Student: A glutamate on one of the target's helices sits among the nanobody's CDR1 and CDR2 residues. The target is a DNA methyltransferase from Actinomycetes: MTAPRLIRLDSDDKARERPPGARNDIHFTEAQIRPLVAELSPPGGRVLDPFSGYGTTIVVADRLGRAGTGIELQEQRVASSNARLPAGSRSRFIAGDVRDWDGLGLGEFDLCLTSPPYMARHDHPENPLTAFRTLDGSYERYLAELADIFGTIGKHLRPGGRIGVCVGNFRDSSGKITPLAFDVGRALSAVLEFEGEIYFDWSRPSAGVTGDYCLLFSAPDAVSGPW

The starting nanobody is: QVQLVESGGGLVQPGGSLRLSCAASGSDVPFNIMGWYRQAPGEQRESVASMGRFGFTYYADSVKGRFTISRDNAKNTVALQMNSLKPEDTAVYYCHAVQFTGLGIHEYWGQGTQVTVSS

In silico complex, binder last:
């Protein structure tokens, strides 16, 4: 292999695509999502975003002819995200917590593609995975909860289905680097088969970001792609 | 301007094999997706197989285990090895490519090549 697996991205897209009220330095852009959905899911396939936020992953999947399902805790955000879908869409947003999988009536998927909420490695008093439940802030428990969530998702992949987790390494408020992509990669590999990574090559990397990846997984014992 | 040119179609007996090839011109970079669609008379065009730049493949259920897609990113070519052909595989086969450029989505189609499996 003479070239790394990468997607070149224009950092100006982060400003162009920022929804009103967005407050993040780590933005999951349409330009980033389009090639991932197209290359990692079959035509007409089913796409899940368990941390759908503003809904961009699902809106892009819908435009590419996939049936998207987004999960978001805040009902107002779910309502506004559903309003972005065309009439007759096979896509939807569901208000709820992905940890209540059986209660959400989700079914099976060809692709789970998401960027989860980040947690710094050092001294975080709250777990960012749920707004109404606070754990002791342990980074290790945050990673364990992610593994439980994605392990459950792995059980609901259709044959050949994949999980893409978009996550980067970053300098946290203490000034130290949290190697979140590596820690998430290790945690999820305990419950899923790791299939490698795709590097996001931003034209101007965000200050404090030292690597930005889509980590790829399949169900345990799945046959790996030709990488 | 991008052009896709298919080759390798023809007439074959049931159980036989054919290899389709598609050469792309007018692009210096690998397409994000290359693949094959087919259309039988009176039917809608359907996806047969596709492959992304990173080697992930997708096959229609009706061809899994019989067809194998391959591509050469440096030459921007895609091929479809069709084994154990059946009369229901009879169709015009179209090369298909997708490229993302900045905010644009560009789809390209070949003119098609006839595959006929005589019963």
């Amino acid at each position: 292999m003479t070239a790394p697996r990468l997607i070149r991205l224009d950092s100006d897209d982060k400003a162009r695509e920022r929804p009103p009220g967005a407050r993040n330095d780590i933005h999951f852009t349409e330009a980033q999502i389009r090639p991932l959905v197209a290359e990692l899911s079959p035509p007409g396939g089913r796409v899940l975003d368990p941390f759908s936020g503003y809904g961009t992953t699902i809106v892009v999947a819908d435009r590419l002819g996939r049936a998207g399902t987004g999960i978001e805790l805040q009902e107002q955000r779910v309502a506004s995200s559903n309003a972005r879908l065309p009439a007759g869409s096979r896509s939807r947003f569901i208000a709820g917590d992905v940890r209540d999988w059986d209660g959400l009536g989700l079914g099976e998927f060809d692709l789970c593609l998401t960027s989860p909420p980040y947690m710094a490695r050092h001294d975080h008093p709250e777990n960012p995975l749920t707004a109404f439940r606070t754990l002791d802030g342990s980074y290790e428990r945050y990673l364990a909860e992610l593994a439980d969530i994605f392990g459950t998702i792995g059980k609901h992949l259709r044959p050949g289905g994949r999980i893409g987790v978009c996550v980067g390494n970053f300098r946290d408020s203490s000034g130290k680097i949290t190697p979140l992509a590596f820690d998430v990669g290790r945690a999820l590999s305990a419950v899923l088969e790791f299939e490698g990574e795709i590097y996001f090559d931003w034209s101007r990397p965000s200050a404090g970001v030292t690597g930005d990846y889509c980590l790829l997984f399949s169900a345990p014992d799945a046959v790996s792609g030709p990488w | 301007q991008v052009q896709l040119v298919e080759s390798g179609g023809g007439l074959v007996q049931p159980g036989g094999s054919l290899r389709l090839s598609c050469a792309a011109s007018g692009s210096d970079v690998p397409f994000n997706i290359m693949g094959w669609y087919r259309q039988a008379p009176g039917e809608q065009r359907e996806s047969v197989a596709s492959m992304g730049r990173f080697g992930f493949t997708y096959y229609a259920d009706s061809v899994k285990g019989r067809f194998t897609i391959s591509r050469d990113n440096a030459k921007n070519t895609v091929a479809l090895q069709m084994n154990s052909l059946k009369p229901e595989d009879t169709a015009v086969y179209y090369c298909h490519a997708v490229q993302f450029t900045g905010l644009g989505i560009h789809e390209y189609w070949g003119q098609g090549t006839q595959v006929t499996v005589s019963s």

How do they meet?

Tutor: That glutamate is target E39, numbering each chain sequentially rather than by an antibody scheme. It forms a salt bridge with binder R53, while CDR3 lies against target R34. All structures and binding effects here are inferred by computation, not observed.

Student: In CDR1, I33 rests against target A38 and E39. What does I33F do?

Tutor: It is predicted to bind worse, with no reliable pose. A phenyl ring may be too bulky so close to the helix.

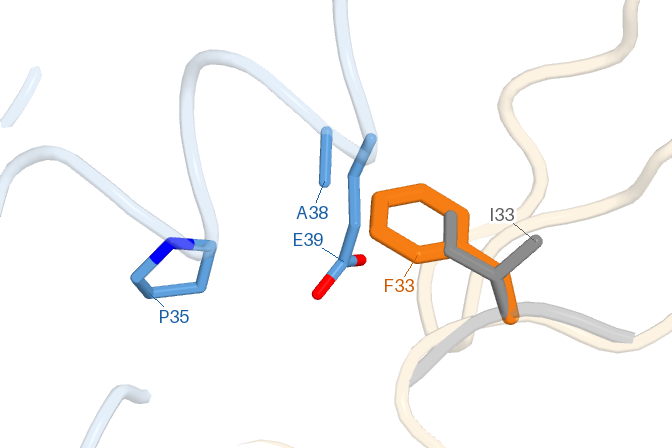
I33F on the earlier pose, with the old side chain gray, the new one orange, and target P35, A38 and E39 blue. Only one of the repeated predictions is pictured each time, with dashes for its possible hydrogen bonds; the description keeps to bonds found in a majority of the models.

Student: F56 in CDR2 touches target L40, R162 and L216. What about F56R?

Tutor: That variant scores far below the start and cannot be placed with confidence. Arginine probably suits the leucines poorly and brings a like charge toward R162.

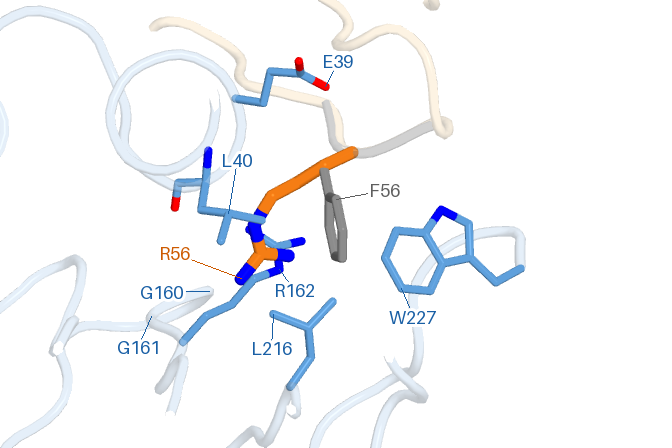
F56R overlaid on the earlier pose near target L40, R162 and L216.

Student: Nearby, Y58 leans on target P42. And Y58D?

Tutor: It is expected to hurt badly. No dependable complex emerges, perhaps because a short carboxylate cannot cover proline as a ring does.

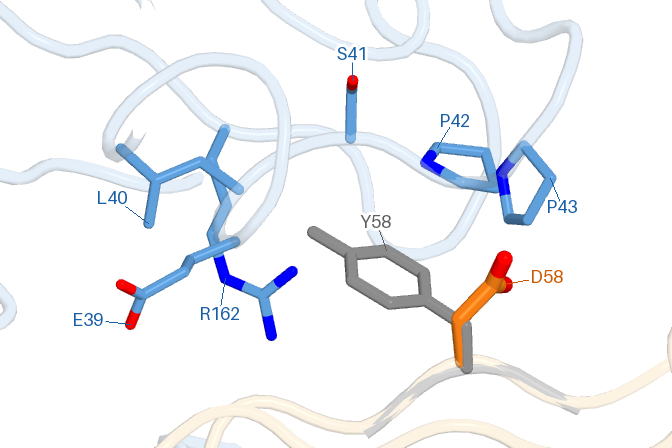
Y58D on the earlier pose beside target S41, P42 and P43.

Student: F100 in CDR3 covers target R34, P35 and A38. How does F100K fare?

Tutor: Predicted binding is far worse, and the pose is uncertain. Lysine likely gives up broad nonpolar contact while adding positive charge beside R34.

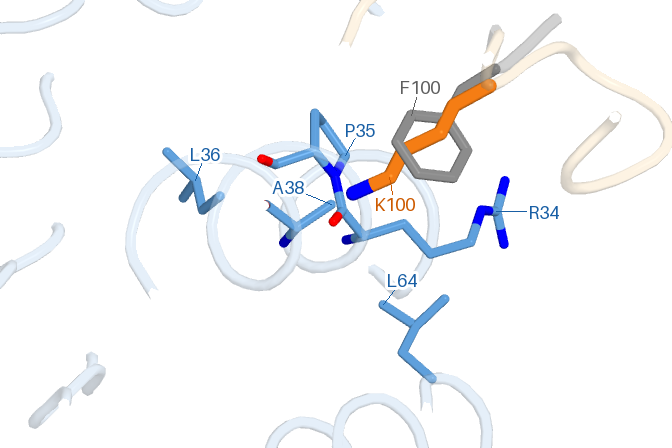
F100K superimposed on the earlier pose at target R34, P35 and A38.

Student: I105, also in CDR3, lies against target R34. What happens with I105D?

Tutor: It scores above the start and becomes the best design so far. D105 forms a salt bridge with R34, and binder F100 gains contact with target L64. An opposite charge seems to suit this arginine better than a hydrocarbon does.

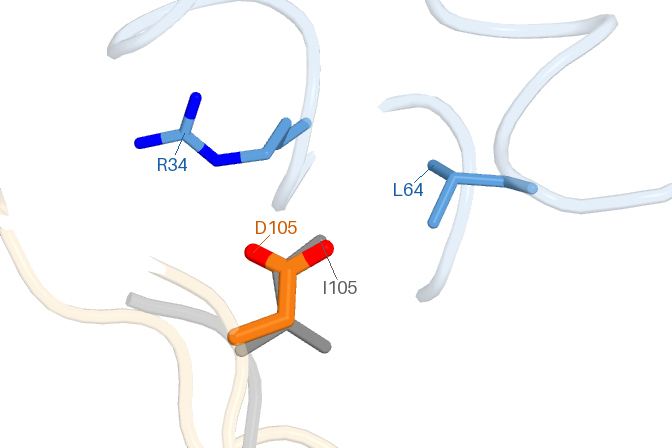
I105D with target R34 and L64.

Student: G52 in CDR2 only grazes target E39. What if we add G52Y?

Tutor: The change is expected to hurt greatly, and it leaves no trustworthy pose. There may be no room for a ring between binder and helix.

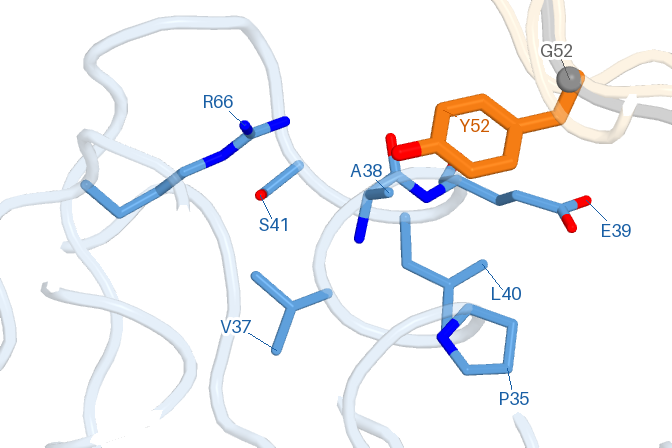
G52Y on the earlier pose near target A38, E39 and L40.

Student: F54 in CDR2 nestles among target R5, L6, I7, E39 and I198. What about F54E?

Tutor: It scores far below the best design so far, with its placement unresolved. The likely cost is putting an acid among nonpolar residues and beside E39.

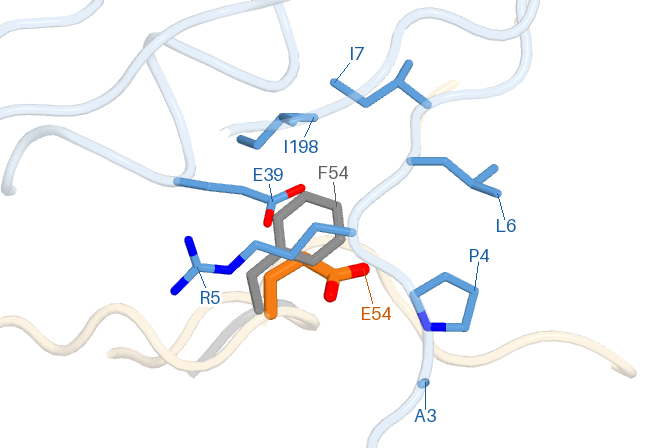
F54E overlaid on the earlier pose among target R5, L6, I7, E39 and I198.

Student: And the opposite charge among those same neighbors, F54R?

Tutor: That is also predicted to bind far worse, again without a convincing pose. Since neither charge is tolerated, the lost phenyl ring probably matters more than the sign.

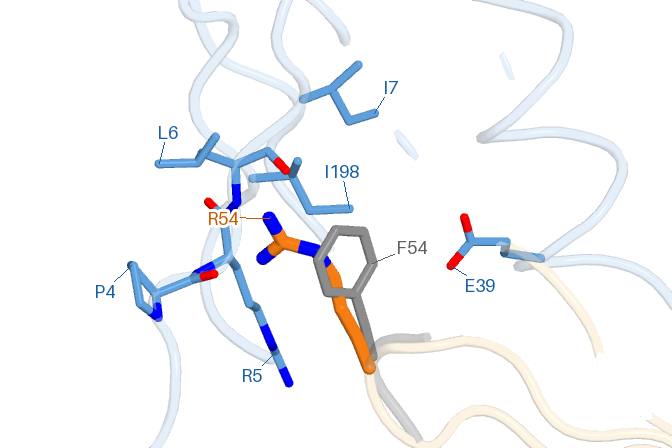
F54R on the earlier pose among target L6, I7, E39 and I198.

Student: N32 in CDR1 hydrogen-bonds to target E39. How does N32H compare?

Tutor: It is expected to help, and is carried forward with I105D. H32 only brushes target P35 and E39. Binder F54 gains a backbone hydrogen bond to E39, while F100 loses target L64. The benefit may come from CDR2 settling differently, since histidine itself touches so little.

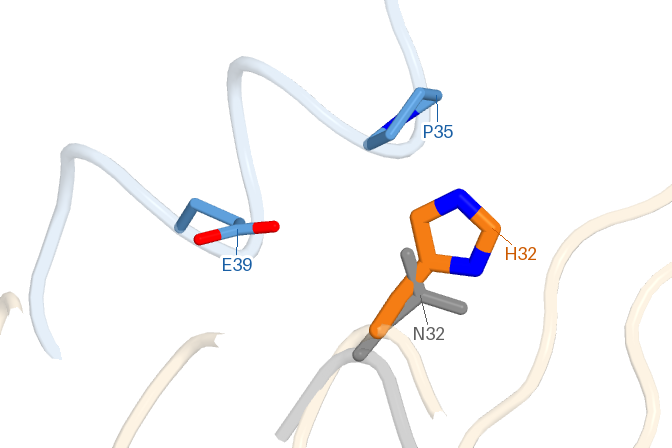
N32H with target P35 and E39.

Student: F54 now has that bond as well as its packing around target L6, I7 and I198. What does the uncharged F54T do?

Tutor: It scores far below the best design so far and has no reliable pose. Avoiding charge is evidently not enough, which suggests this patch needs a large nonpolar surface.

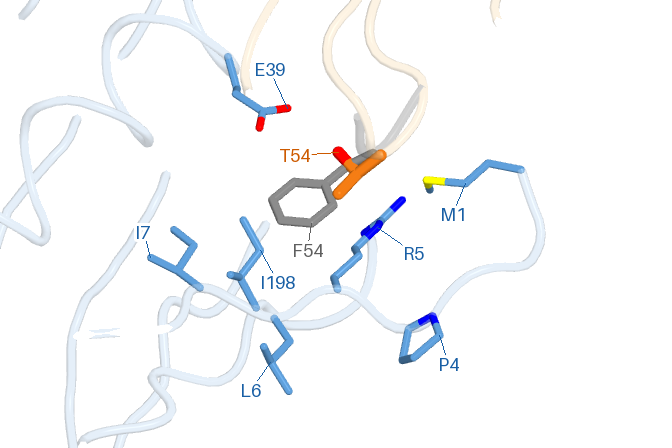
F54T superimposed on the earlier pose at target L6, I7, E39 and I198.

Student: F56 currently touches target R5, L40, R162, L216 and W227. What about F56D?

Tutor: Predicted binding is far worse, and the arrangement is uncertain. The nearby arginines apparently cannot repay the lost hydrophobic packing, a loss shared with F56R.

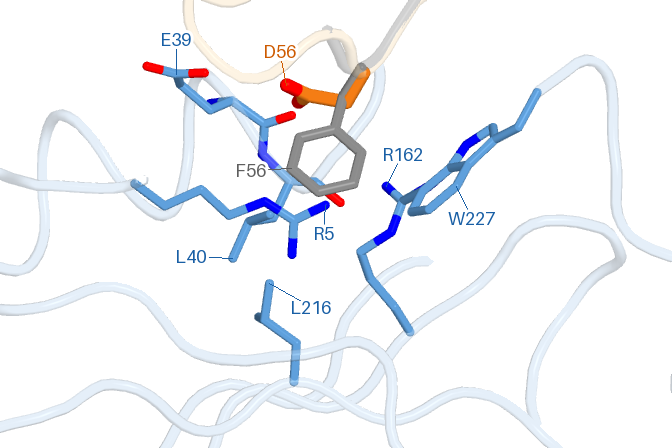
F56D on the earlier pose near target R5, L40, R162, L216 and W227.

Student: Y58 now lies along target E39 through P42, hydrogen-bonding to R162 and the backbone of E39, L40 and S41. How does Y58H fare?

Tutor: It is predicted to bind far better, and joins the retained changes. H58 keeps the bonds to the E39 and S41 backbone and rests on L40, S41 and P42. Binder F54 gains target A3 and F100 regains L64, while I33 loses E39. A smaller polar ring may fit this loop more comfortably while preserving packing that aspartate could not, though the contacts alone don't explain so large a gain.

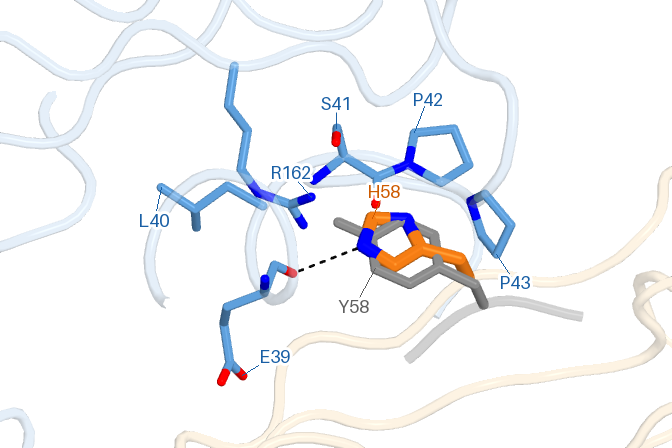
Y58H with target E39, L40, S41, P42 and R162.

Student: L103 in CDR3 touches target R16. What comes of L103Y?

Tutor: It scores about level with the best design so far, so leucine stays. Tyrosine makes no lasting target contact, suggesting that touching R16 contributes little.

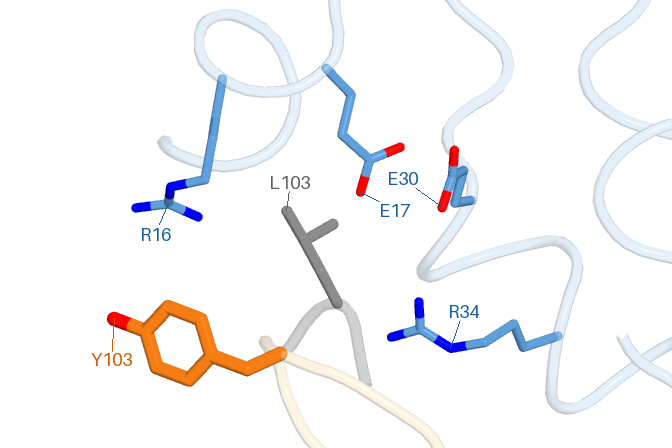
L103Y with target R16, E17, E30 and R34.

Student: Its neighbor G102 makes a backbone hydrogen bond to target R34. And G102E?

Tutor: Predicted binding is essentially unchanged, and glycine stays. The bond disappears and E102 sits near the like-charged target D10. Both look unfavorable, so the contacts don't account for this tolerance.

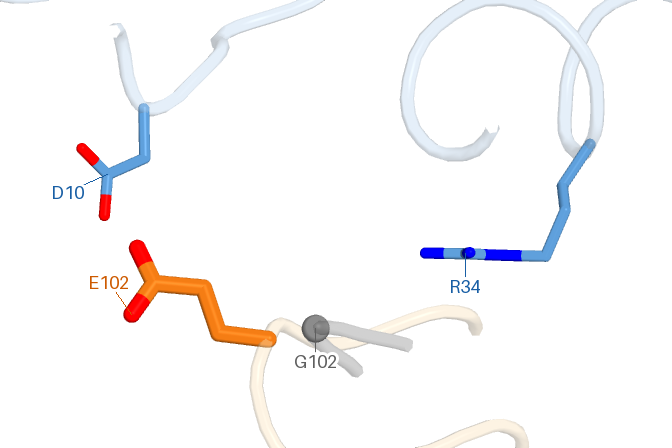
G102E with target D10 and R34.

Student: What about L103G, removing the side chain that meets target R16?

Tutor: It is expected neither to help nor to hurt, and is not kept. G103 has no persistent target contact. As with tyrosine, this points to a peripheral position.

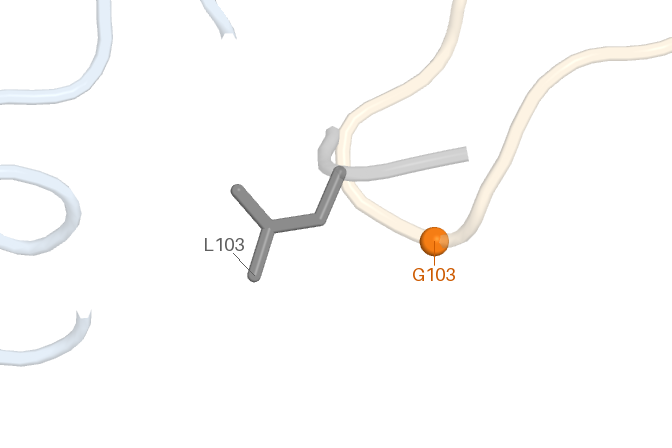
L103G, with the old binder laid onto the new pose and no target residue close enough to draw.

Student: P30 in CDR1 has no consistent contact with the target. What does P30S do?

Tutor: It scores below the best design so far. S30 grazes target A3 and binder I33 regains E39, but F54 loses A3, and binder G55 and F56 lose their backbone hydrogen bonds to E39. Proline may hold CDR1 in a shape that helps seat CDR2.

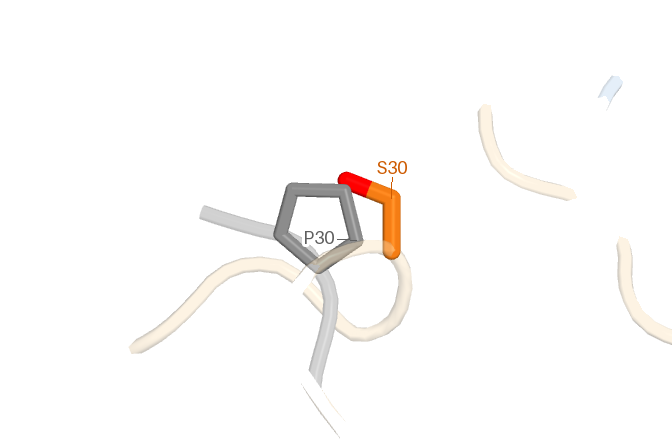
P30S, with the old binder overlaid on the new pose and no target residue within drawing range.

Student: Y59 in CDR2 also lacks a steady partner on the target. How about Y59F?

Tutor: It is predicted to bind about equally well, so tyrosine stays. F59 finds no steady partner either, and the hydroxyl seems unimportant to the interface.

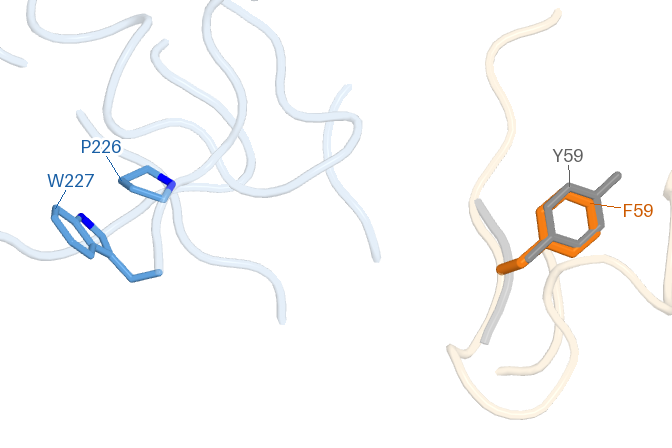
Y59F with target P226 and W227.

Student: Which design is best overall?

Tutor: The one carrying N32H, Y58H and I105D, which is predicted to bind far better than the start, with a confidently modelled interface: QVQLVESGGGLVQPGGSLRLSCAASGSDVPFHIMGWYRQAPGEQRESVASMGRFGFTHYADSVKGRFTISRDNAKNTVALQMNSLKPEDTAVYYCHAVQFTGLGDHEYWGQGTQVTVSS

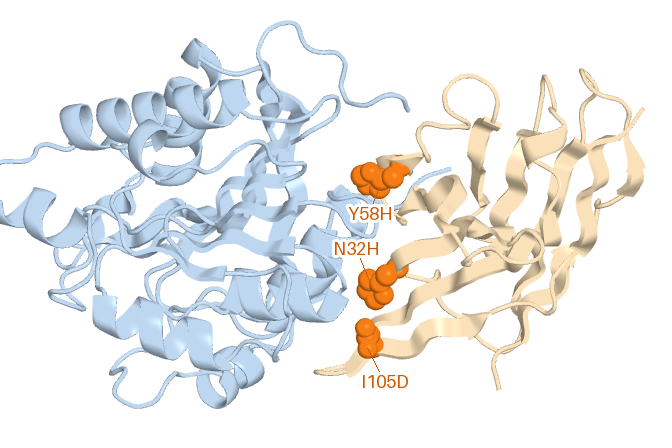
The whole final complex, with the target pale blue, the binder pale orange and side chains that differ from the start as orange spheres.

Student: So what does this target want from a binder?

Tutor: The predictions favor a CDR2 whose backbone, from R53 through F56, hydrogen-bonds to target E39, with large nonpolar rings around it. Binder F54 covers target L6, I7 and I198, F56 covers L40, R162 and L216, and F100 in CDR3 covers R34, P35, A38 and L64.

They also favor histidine at binder position 58, against the target's S41 and P42 loop, and at 32, where the effect seems indirect. Aspartate is preferred to isoleucine at 105, although its salt bridge to target R34 is not a steady feature of the final model. Binder positions 59, 102 and 103 tolerate the changes tried.

The predictions argue against charge at 54 or 56, a small side chain at 54, aspartate at 58, lysine at 100, bulky rings at 33 or 52, and trading proline for serine at 30.